Q: One phenylalanine, on a strand of the target, is touched by two of the binder's helices. What are these proteins?

A: The target is acylphosphatase from Candidatus Micrarchaeota, and its partner is an 81-residue minibinder. The structures and outcomes are all computed, with a model's prediction deciding each comparison in place of an experiment.

Q: Here is the target: MVFAIHIQVFGAVQGVFFRANTQAMASKLNLVGWVTNKKDGSVEILAEGSRSSLEKLLEWCYHGPENAHVKELEFAWVEPKNNSKEFSVIR

And the starting binder: SEEEEEERPLSPEEQRRVNRLLSRVILRELRENGFSRREIGRAMIEIMAAAGLDAGRATLREILRAAREVLREALRRRRAQ

Predicted complex (target, then binder):
């Protein structure tokens, strides 16, 4: 069954390879969707796939890559759109 | 009670607001207590699962209680090592 999660990560999270590492993790977990930097300095993620893989991605997002400092994180379970074939970095 | 029967699942916006508040408080607490990055990720998922945020059925009070209980247990396990 396909689930979808929307995540927004706040802190020192841009310029630390957060997006590239998210894409690598999501691809490894067979998740589809996207990650992007927001103008407010946060990182925004939409991911779709199995519940267990989404939970593993969320788990990682609470700390991110080595040089990131996650101050706070929002997430919500949302309706899957079922219209993505890969996990992309969006500019 | 009748009030408990009227509780509703959190909307996505409510989930976002609650999750943001919990993460700010709890991430700070975990870091101050020396949790590693991997331990932080695991503990946060445990706290969020115990709080019922996965299911979207919890009130804010229930979420805070569950988060305190899981945090206390996580700290207890760390001290036992």
């Amino acid at each position: 069954m396909v689930f979808a999660i929307h995540i927004q990560v706040f802190g020192a999270v841009q310029g630390v390879f957060f997006r590239a590492n998210t894409q690598a993790m999501a691809s490894k977990l067979n998740l589809v969707g996207w990650v992007t930097n927001k103008k407010d300095g946060s990182v925004e993620i939409l991911a779709e796939g199995s519940r267990s893989s989404l939970e593993k991605l969320l788990e990682w997002c609470y700390h991110g890559p080595e040089n990131a400092h996650v101050k706070e994180l929002e997430f919500a379970w949302v309706e899957p759109k079922n219209n993505s074939k890969e996990f992309s970095v969006i500019r | 009670s009748e009030e408990e029967e009227e509780e509703r699942p959190l909307s996505p916006e409510e989930q976002r607001r609650v999750n943001r508040l919990l993460s700010r408080v709890i991430l700070r607490e975990l870091r101050e207590n020396g949790f590693s990055r991997r331990e932080i990720g695991r503990a946060m998922i445990e706290i969020m699962a115990a709080a019922g945020l996965d299911a979207g059925r919890a009130t804010l009070r229930e979420i805070l209680r569950a988060a305190r209980e899981v945090l206390r247990e996580a700290l207890r396990r760390r001290r036992a090592q």

Each variant mutates the best binder so far, called the reference. Binder R31 touches target H69 and hydrogen-bonds to the V70 backbone. How does R31V fare?

A: Worse, by prediction. Valine makes no lasting contact, probably being too short, and has no side-chain hydrogen-bond donor.

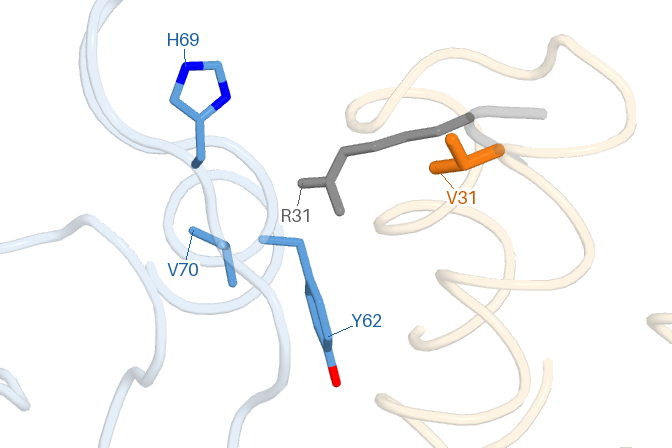
R31V near target Y62, H69 and V70, with the old side chain gray, the new one orange and target residues blue. Throughout, dashed lines are the polar contacts of just the one model drawn; only those that persist from model to model count as bonds in the text.

Q: S23 touches target E72 and bonds to the L73 backbone, while L27 rests against Y62 and V70. Do S23N and L27Y make the association less stable?

A: Yes, far less in the prediction. The model cannot place the binder confidently, so there are no contacts to interpret. Two larger side chains may crowd this face.

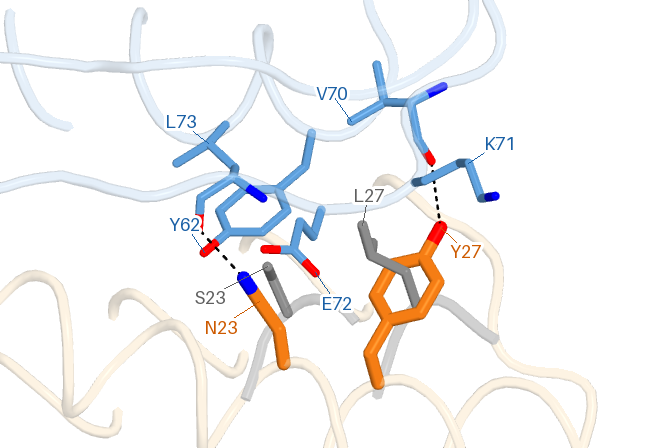
S23N and L27Y with target Y62 and V70 through L73.

Q: R24 meets target E72, and M44 meets Y62. Would you expect R24E with M44V to help engagement?

A: No, they should hinder it greatly. V44 touches Y62 and F75, but E24 puts a negative charge beside E72. Repulsion is plausible, though either mutation could be responsible.

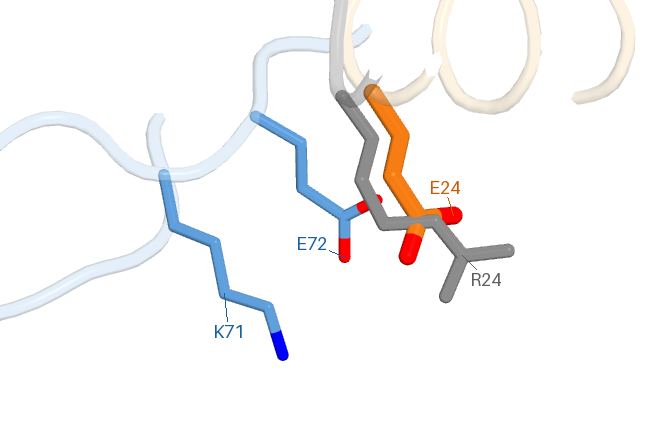
R24E beside target K71 and E72.

Q: Again R24 meets E72, while G41 skims target E59, Y62 and H63. How does R24K with G41Y compare?

A: It is predicted to fare far worse. K24 hardly reaches E72, Y41 presses against E59 and Y62, and binder R31 loses H69 and V70. The ring may be too bulky for so close an approach.

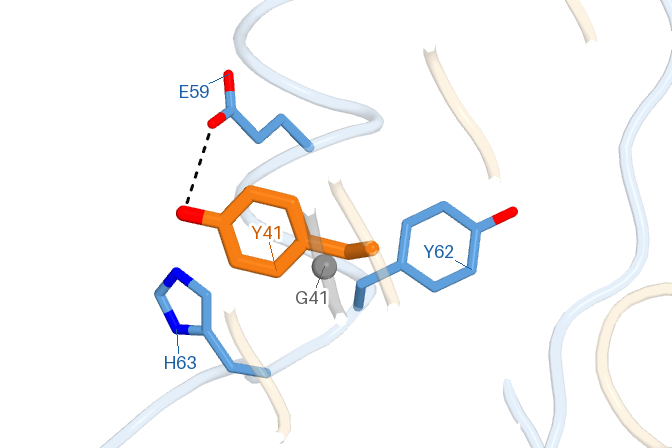
G41Y near target E59, Y62 and H63, with the old binder laid onto the new pose.

Q: L27 contacts target Y62 and V70, R42 grazes E59, and D54 bonds with R51 but lies near acidic E55. Do L27Y, R42K and D54E destabilize the complex?

A: Yes, the modelled complex is less stable. Y27 adds a bond to the Y62 backbone, K42 touches E59, and E54 keeps both charged neighbours. Binder R24 and R31 lose their contacts, perhaps displaced by the tyrosine.

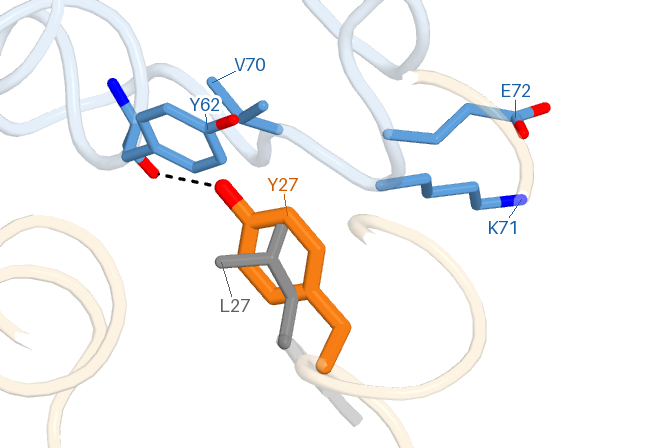
L27Y among target Y62, V70, K71 and E72.

Q: N19 lies against target F75 and hydrogen-bonds to its backbone. Should N19T help?

A: Yes, it is predicted to help, and it becomes the reference. Threonine keeps both interactions, and binder R24 gains a salt bridge to E72. The shorter side chain may seat the helix better against the strand.

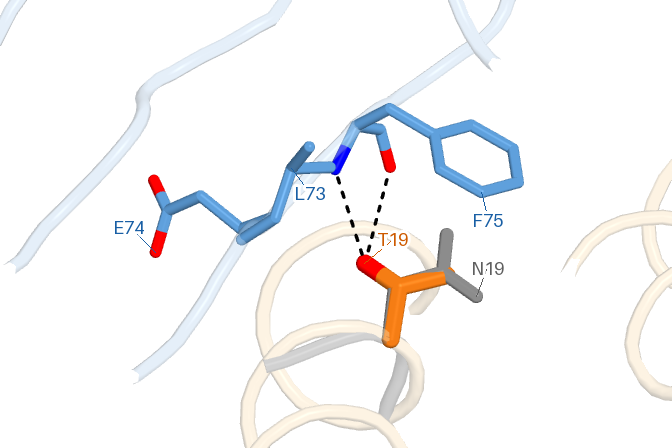
N19T beside target L73, E74 and F75.

Q: Q15 touches target A76 and bonds to the W77 backbone, and R42 grazes E59. How do Q15W and R42Y fare?

A: About equally in the model, so the reference stays. W15 bonds to the F75 backbone instead and Y42 meets E59, while binder S23 and L27 lose contacts. The gains and losses may cancel.

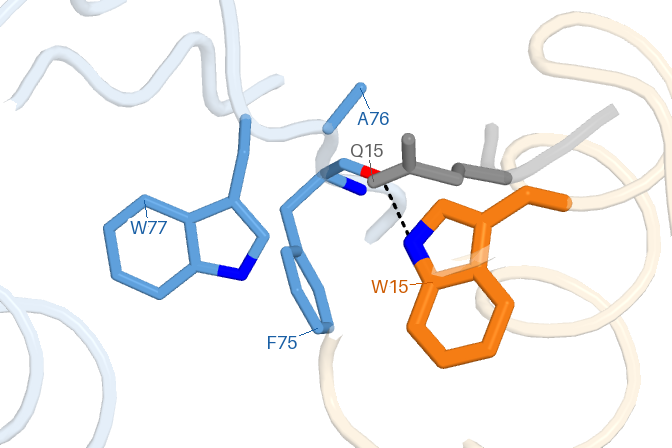
Q15W near target F75, A76 and W77.

Q: I40 brushes target Y62, M44 rests on it, and I45 contacts L58 and E59. Is the association less stable with I40L, M44F and I45L?

A: Yes, predicted stability falls sharply. F44 keeps Y62, but L40 loses it, as does binder L27, and L45 loses L58. All three remain hydrophobic, which suggests that shape matters here.

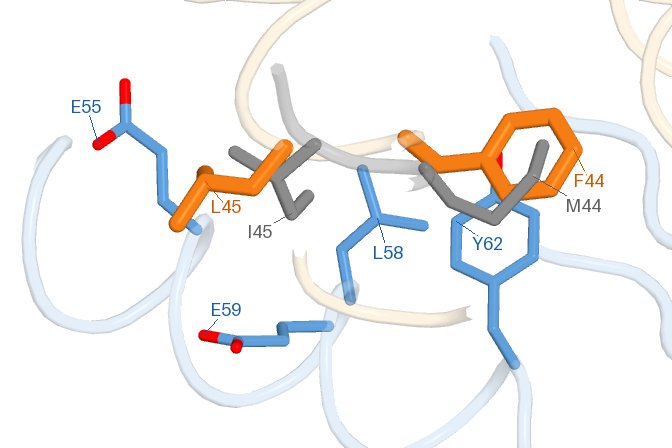
I45L and M44F against target E55, L58, E59 and Y62.

Q: Q15 holds target A76 and W77, R31 holds H69 and V70, and R37 bonds to H63 and the G64 backbone. Would Q15V, R31K and R37E aid engagement?

A: No, they should impair it severely. V15 loses the W77 bond, K31 keeps only V70, and E37 touches H63 without bonding. Several lost hydrogen bonds may add up.

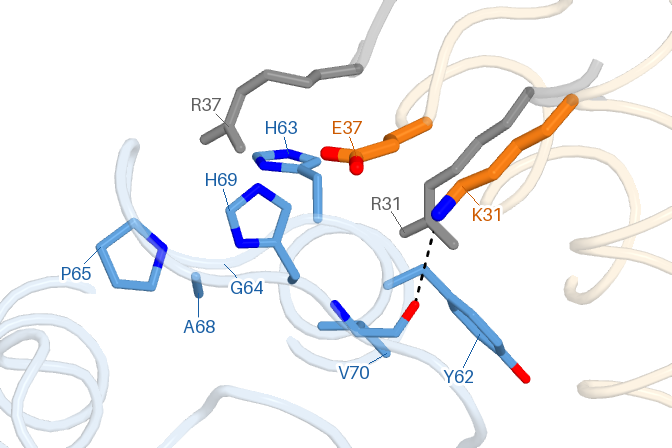
R37E and R31K near target Y62 through P65 and A68 through V70.

Q: I45 contacts target L58 and E59, while A49 has no steady partner. How does I45V with A49R do?

A: The prediction is about level, so neither is kept. Valine preserves both contacts and R49 forms a salt bridge with E55, which brings no evident net gain in this pairing.

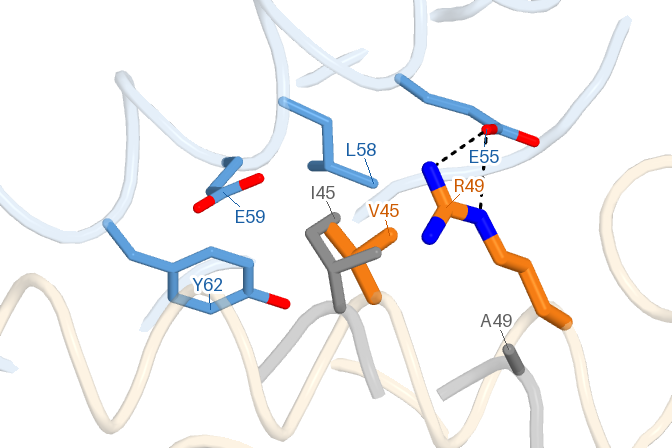
I45V and A49R with target E55, L58, E59 and Y62.

Q: T19 bonds to target F75, and I45 meets L58 and E59. Do T19K and I45V loosen the complex?

A: No, computed stability is about the same, and the reference stands. K19 retains the backbone bond and V45 adds Y62, while binder Q15 loses A76 and W77. Both positions seem to have some latitude.

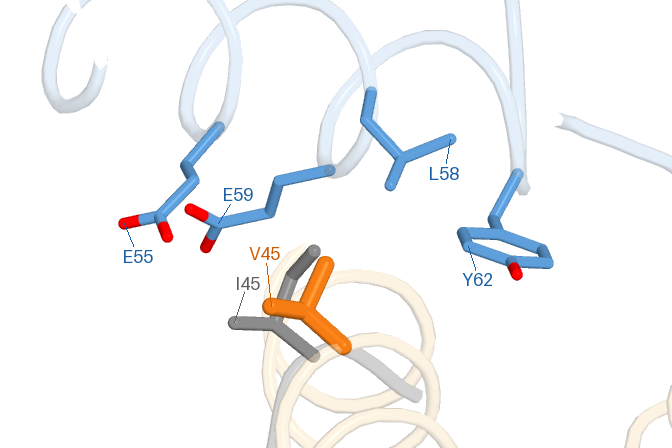
I45V facing target E55, L58, E59 and Y62.

Q: G41 skims target E59 and Y62, A49 is unpartnered, and D54 sits near E55. Would you expect G41A, A49R and D54S to help?

A: Yes, they should, and all three join the reference. A41 rests against E59, R49 pairs with E55, and S54 removes a negative charge near it. Better charge matching and a helix-favoring alanine may both contribute, but no mutation can be credited alone.

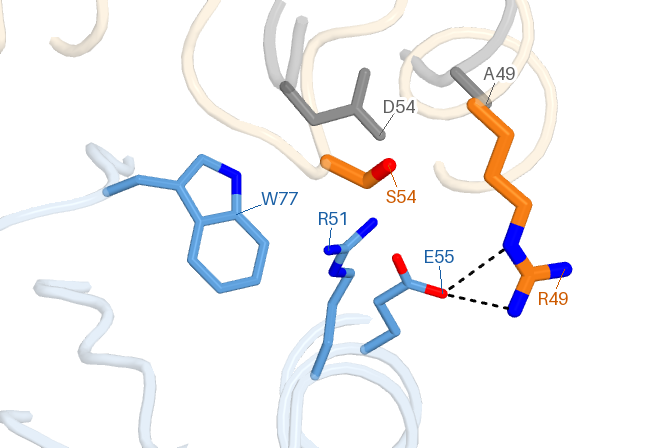
D54S and A49R near target R51, E55 and W77.

Q: R20 touches target F10 and forms salt bridges with E72 and E74. R37 bonds along H63, G64 and P65. How does R20L with R37L fare?

A: It is predicted to fare worse. L20 keeps its neighbours without the salt bridges, and L37 merely touches H63. Hydrophobic contact probably cannot replace the lost polar interactions.

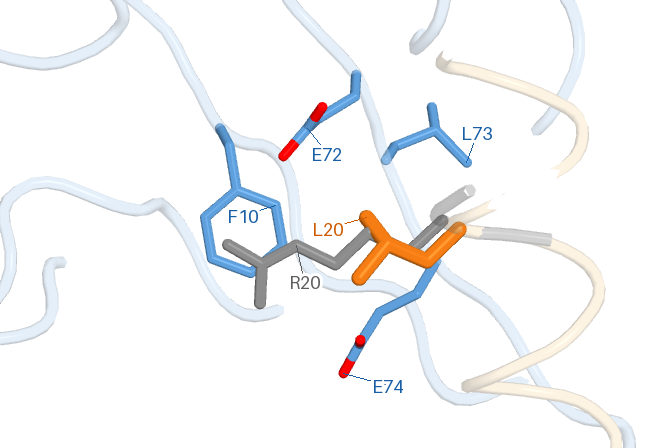
R20L with target F10, E72, L73 and E74.

Q: R20 pairs with those two glutamates, and S54 lightly contacts target R51, E55 and W77. Do R20M and S54G reduce stability?

A: Yes, in the model they do. M20 fills the space but carries no charge, and G54 drifts from E55. Two losses without R20 suggest that its charge matters, though each involves another mutation.

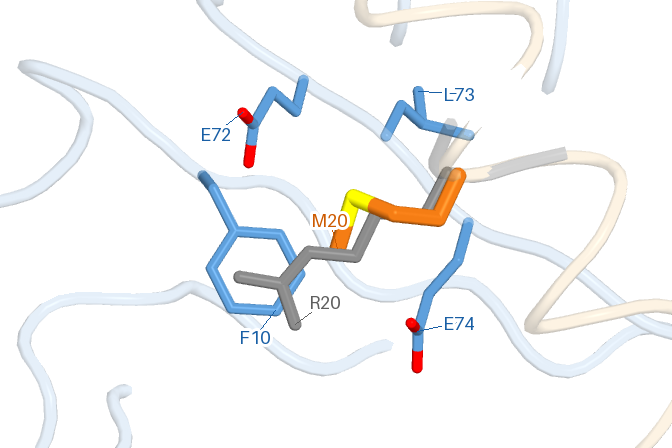
R20M with target F10, E72, L73 and E74.

Q: L27 touches target V70, M48 touches E55 and F75, and L53 meets F75 and bonds to W77 through its backbone. Should L27I, M48F and L53F improve engagement?

A: No, predicted engagement seems unaffected, so they are dropped. I27 makes only glancing contact. Both rings meet F75, but F48 loses E55, and F53 touches W77 without the bond. Extra aromatic surface apparently adds little.

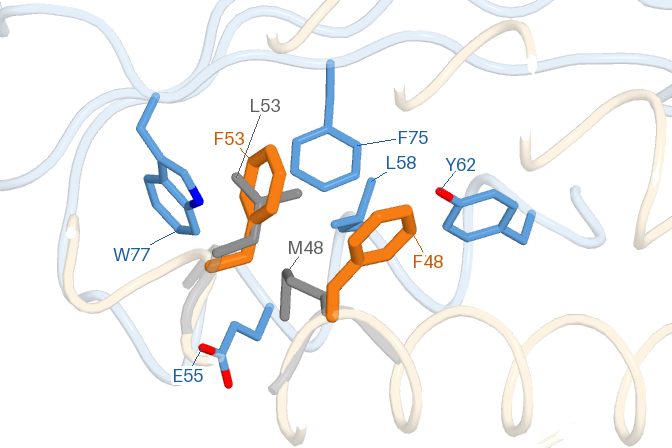
M48F and L53F near target E55, L58, Y62, F75 and W77.

Q: L27 touches target V70, and A43 has no steady contact. How do L27I and A43V compare with the reference?

A: They fare better in the prediction and are carried forward. I27 only grazes Y62, V70 and K71, and V43 stays unpartnered, so their own contacts don't explain it. A subtle repacking is possible, since binder R38 gains H63 and I45 gains Y62.

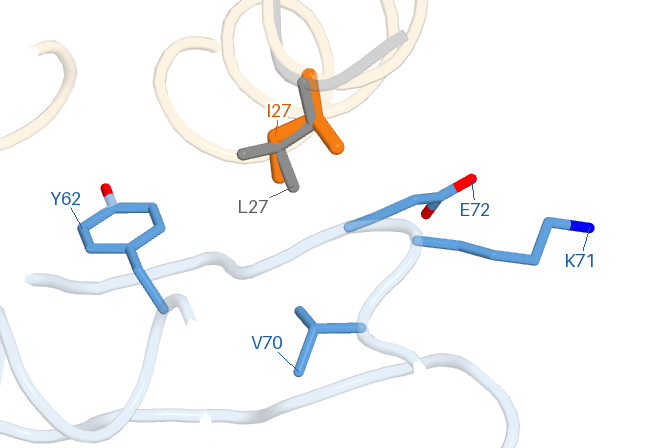
L27I near target Y62, V70, K71 and E72.

Q: S23 hydrogen-bonds to the target's L73 backbone. Does S23N alone make the association less stable?

A: Yes, far less stable as modelled. Asparagine keeps that bond and adds one to Y62, while binder R31 loses H69. The site probably has room only for something small, which also fits the earlier result with L27Y.

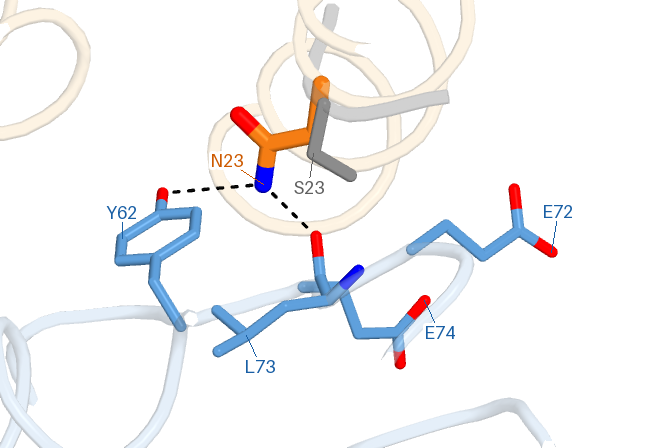
S23N among target Y62, E72, L73 and E74.

Q: R24 forms a salt bridge with target E72, A41 touches E59, and L53 holds F75 and W77. Would R24V, A41P and L53Y help?

A: No, they should hinder engagement badly. V24 loses the salt bridge and Y53 the W77 backbone bond. P41 adds Y62 and H63, but proline may distort the helix. Any of these could contribute.

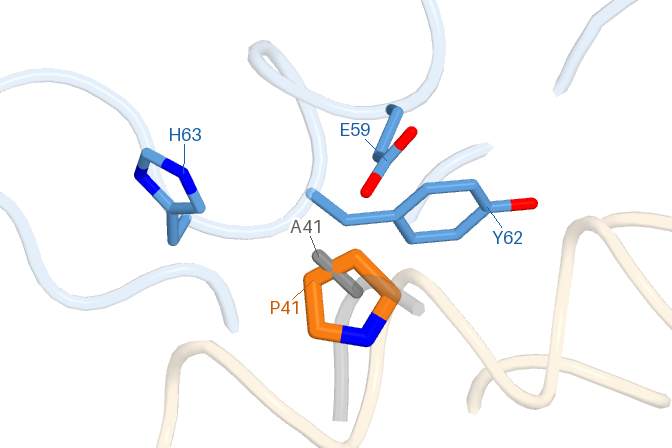
A41P beside target E59, Y62 and H63.

Q: R37 bonds to the target backbone from H63 through E66. How does R37N fare?

A: About equally, by prediction, so the reference keeps arginine. N37 only brushes H63 and A68. Those bonds appear dispensable here, so the earlier losses involving position 37 may reflect the accompanying mutations or the particular replacements.

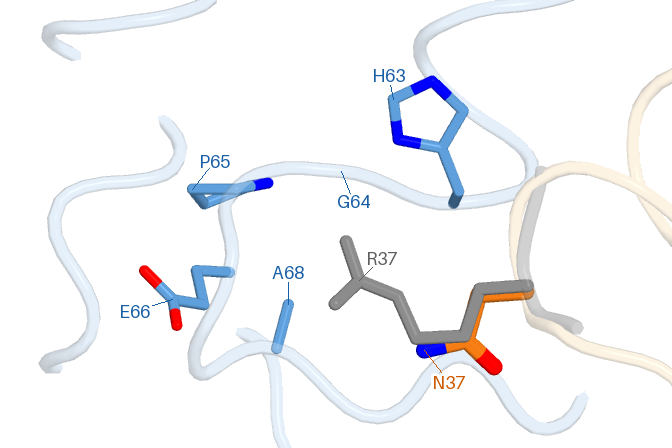
R37N near target H63 through E66 and A68.

Q: Which design is best overall?

A: The one carrying N19T, L27I, G41A, A43V, A49R and D54S. It is predicted to fare far better than the start, with a confidently modelled interface.

Its sequence is: SEEEEEERPLSPEEQRRVTRLLSRVIIRELRENGFSRREIARVMIEIMRAAGLSAGRATLREILRAAREVLREALRRRRAQ

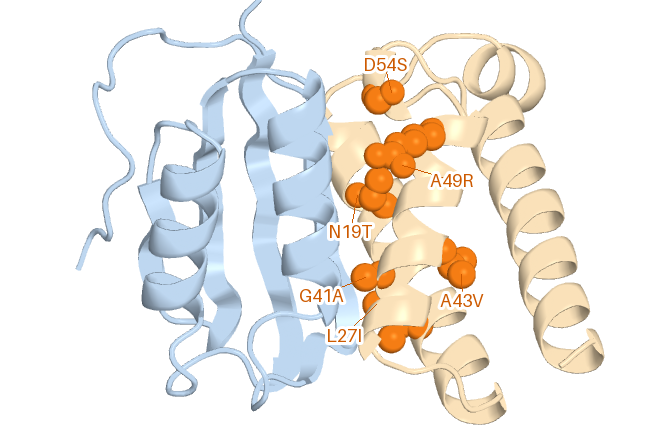
The final complex, with the target pale blue, the binder pale orange and side chains that differ from the start as orange spheres.

Q: What does this target want from a binder?

A: The predictions favor one helix that follows the target's strand and bonds to its backbone, using a long donor such as R31 at V70, small S23 at L73 and T19 at F75. Binder R20 and R24 match the acidic E72 and E74, though their support comes from combined mutations.

On the neighbouring helix, they favor a small residue at 41 and hydrophobic M44, I45 and M48 over the target's L58, Y62 and F75. Near target E55, they lean toward a positive residue at 49 and a neutral one at 54.

They argue against asparagine at 23 and valine at 31 and, less directly, against tyrosine at 27, tyrosine or proline at 41, and giving up the arginines facing E72.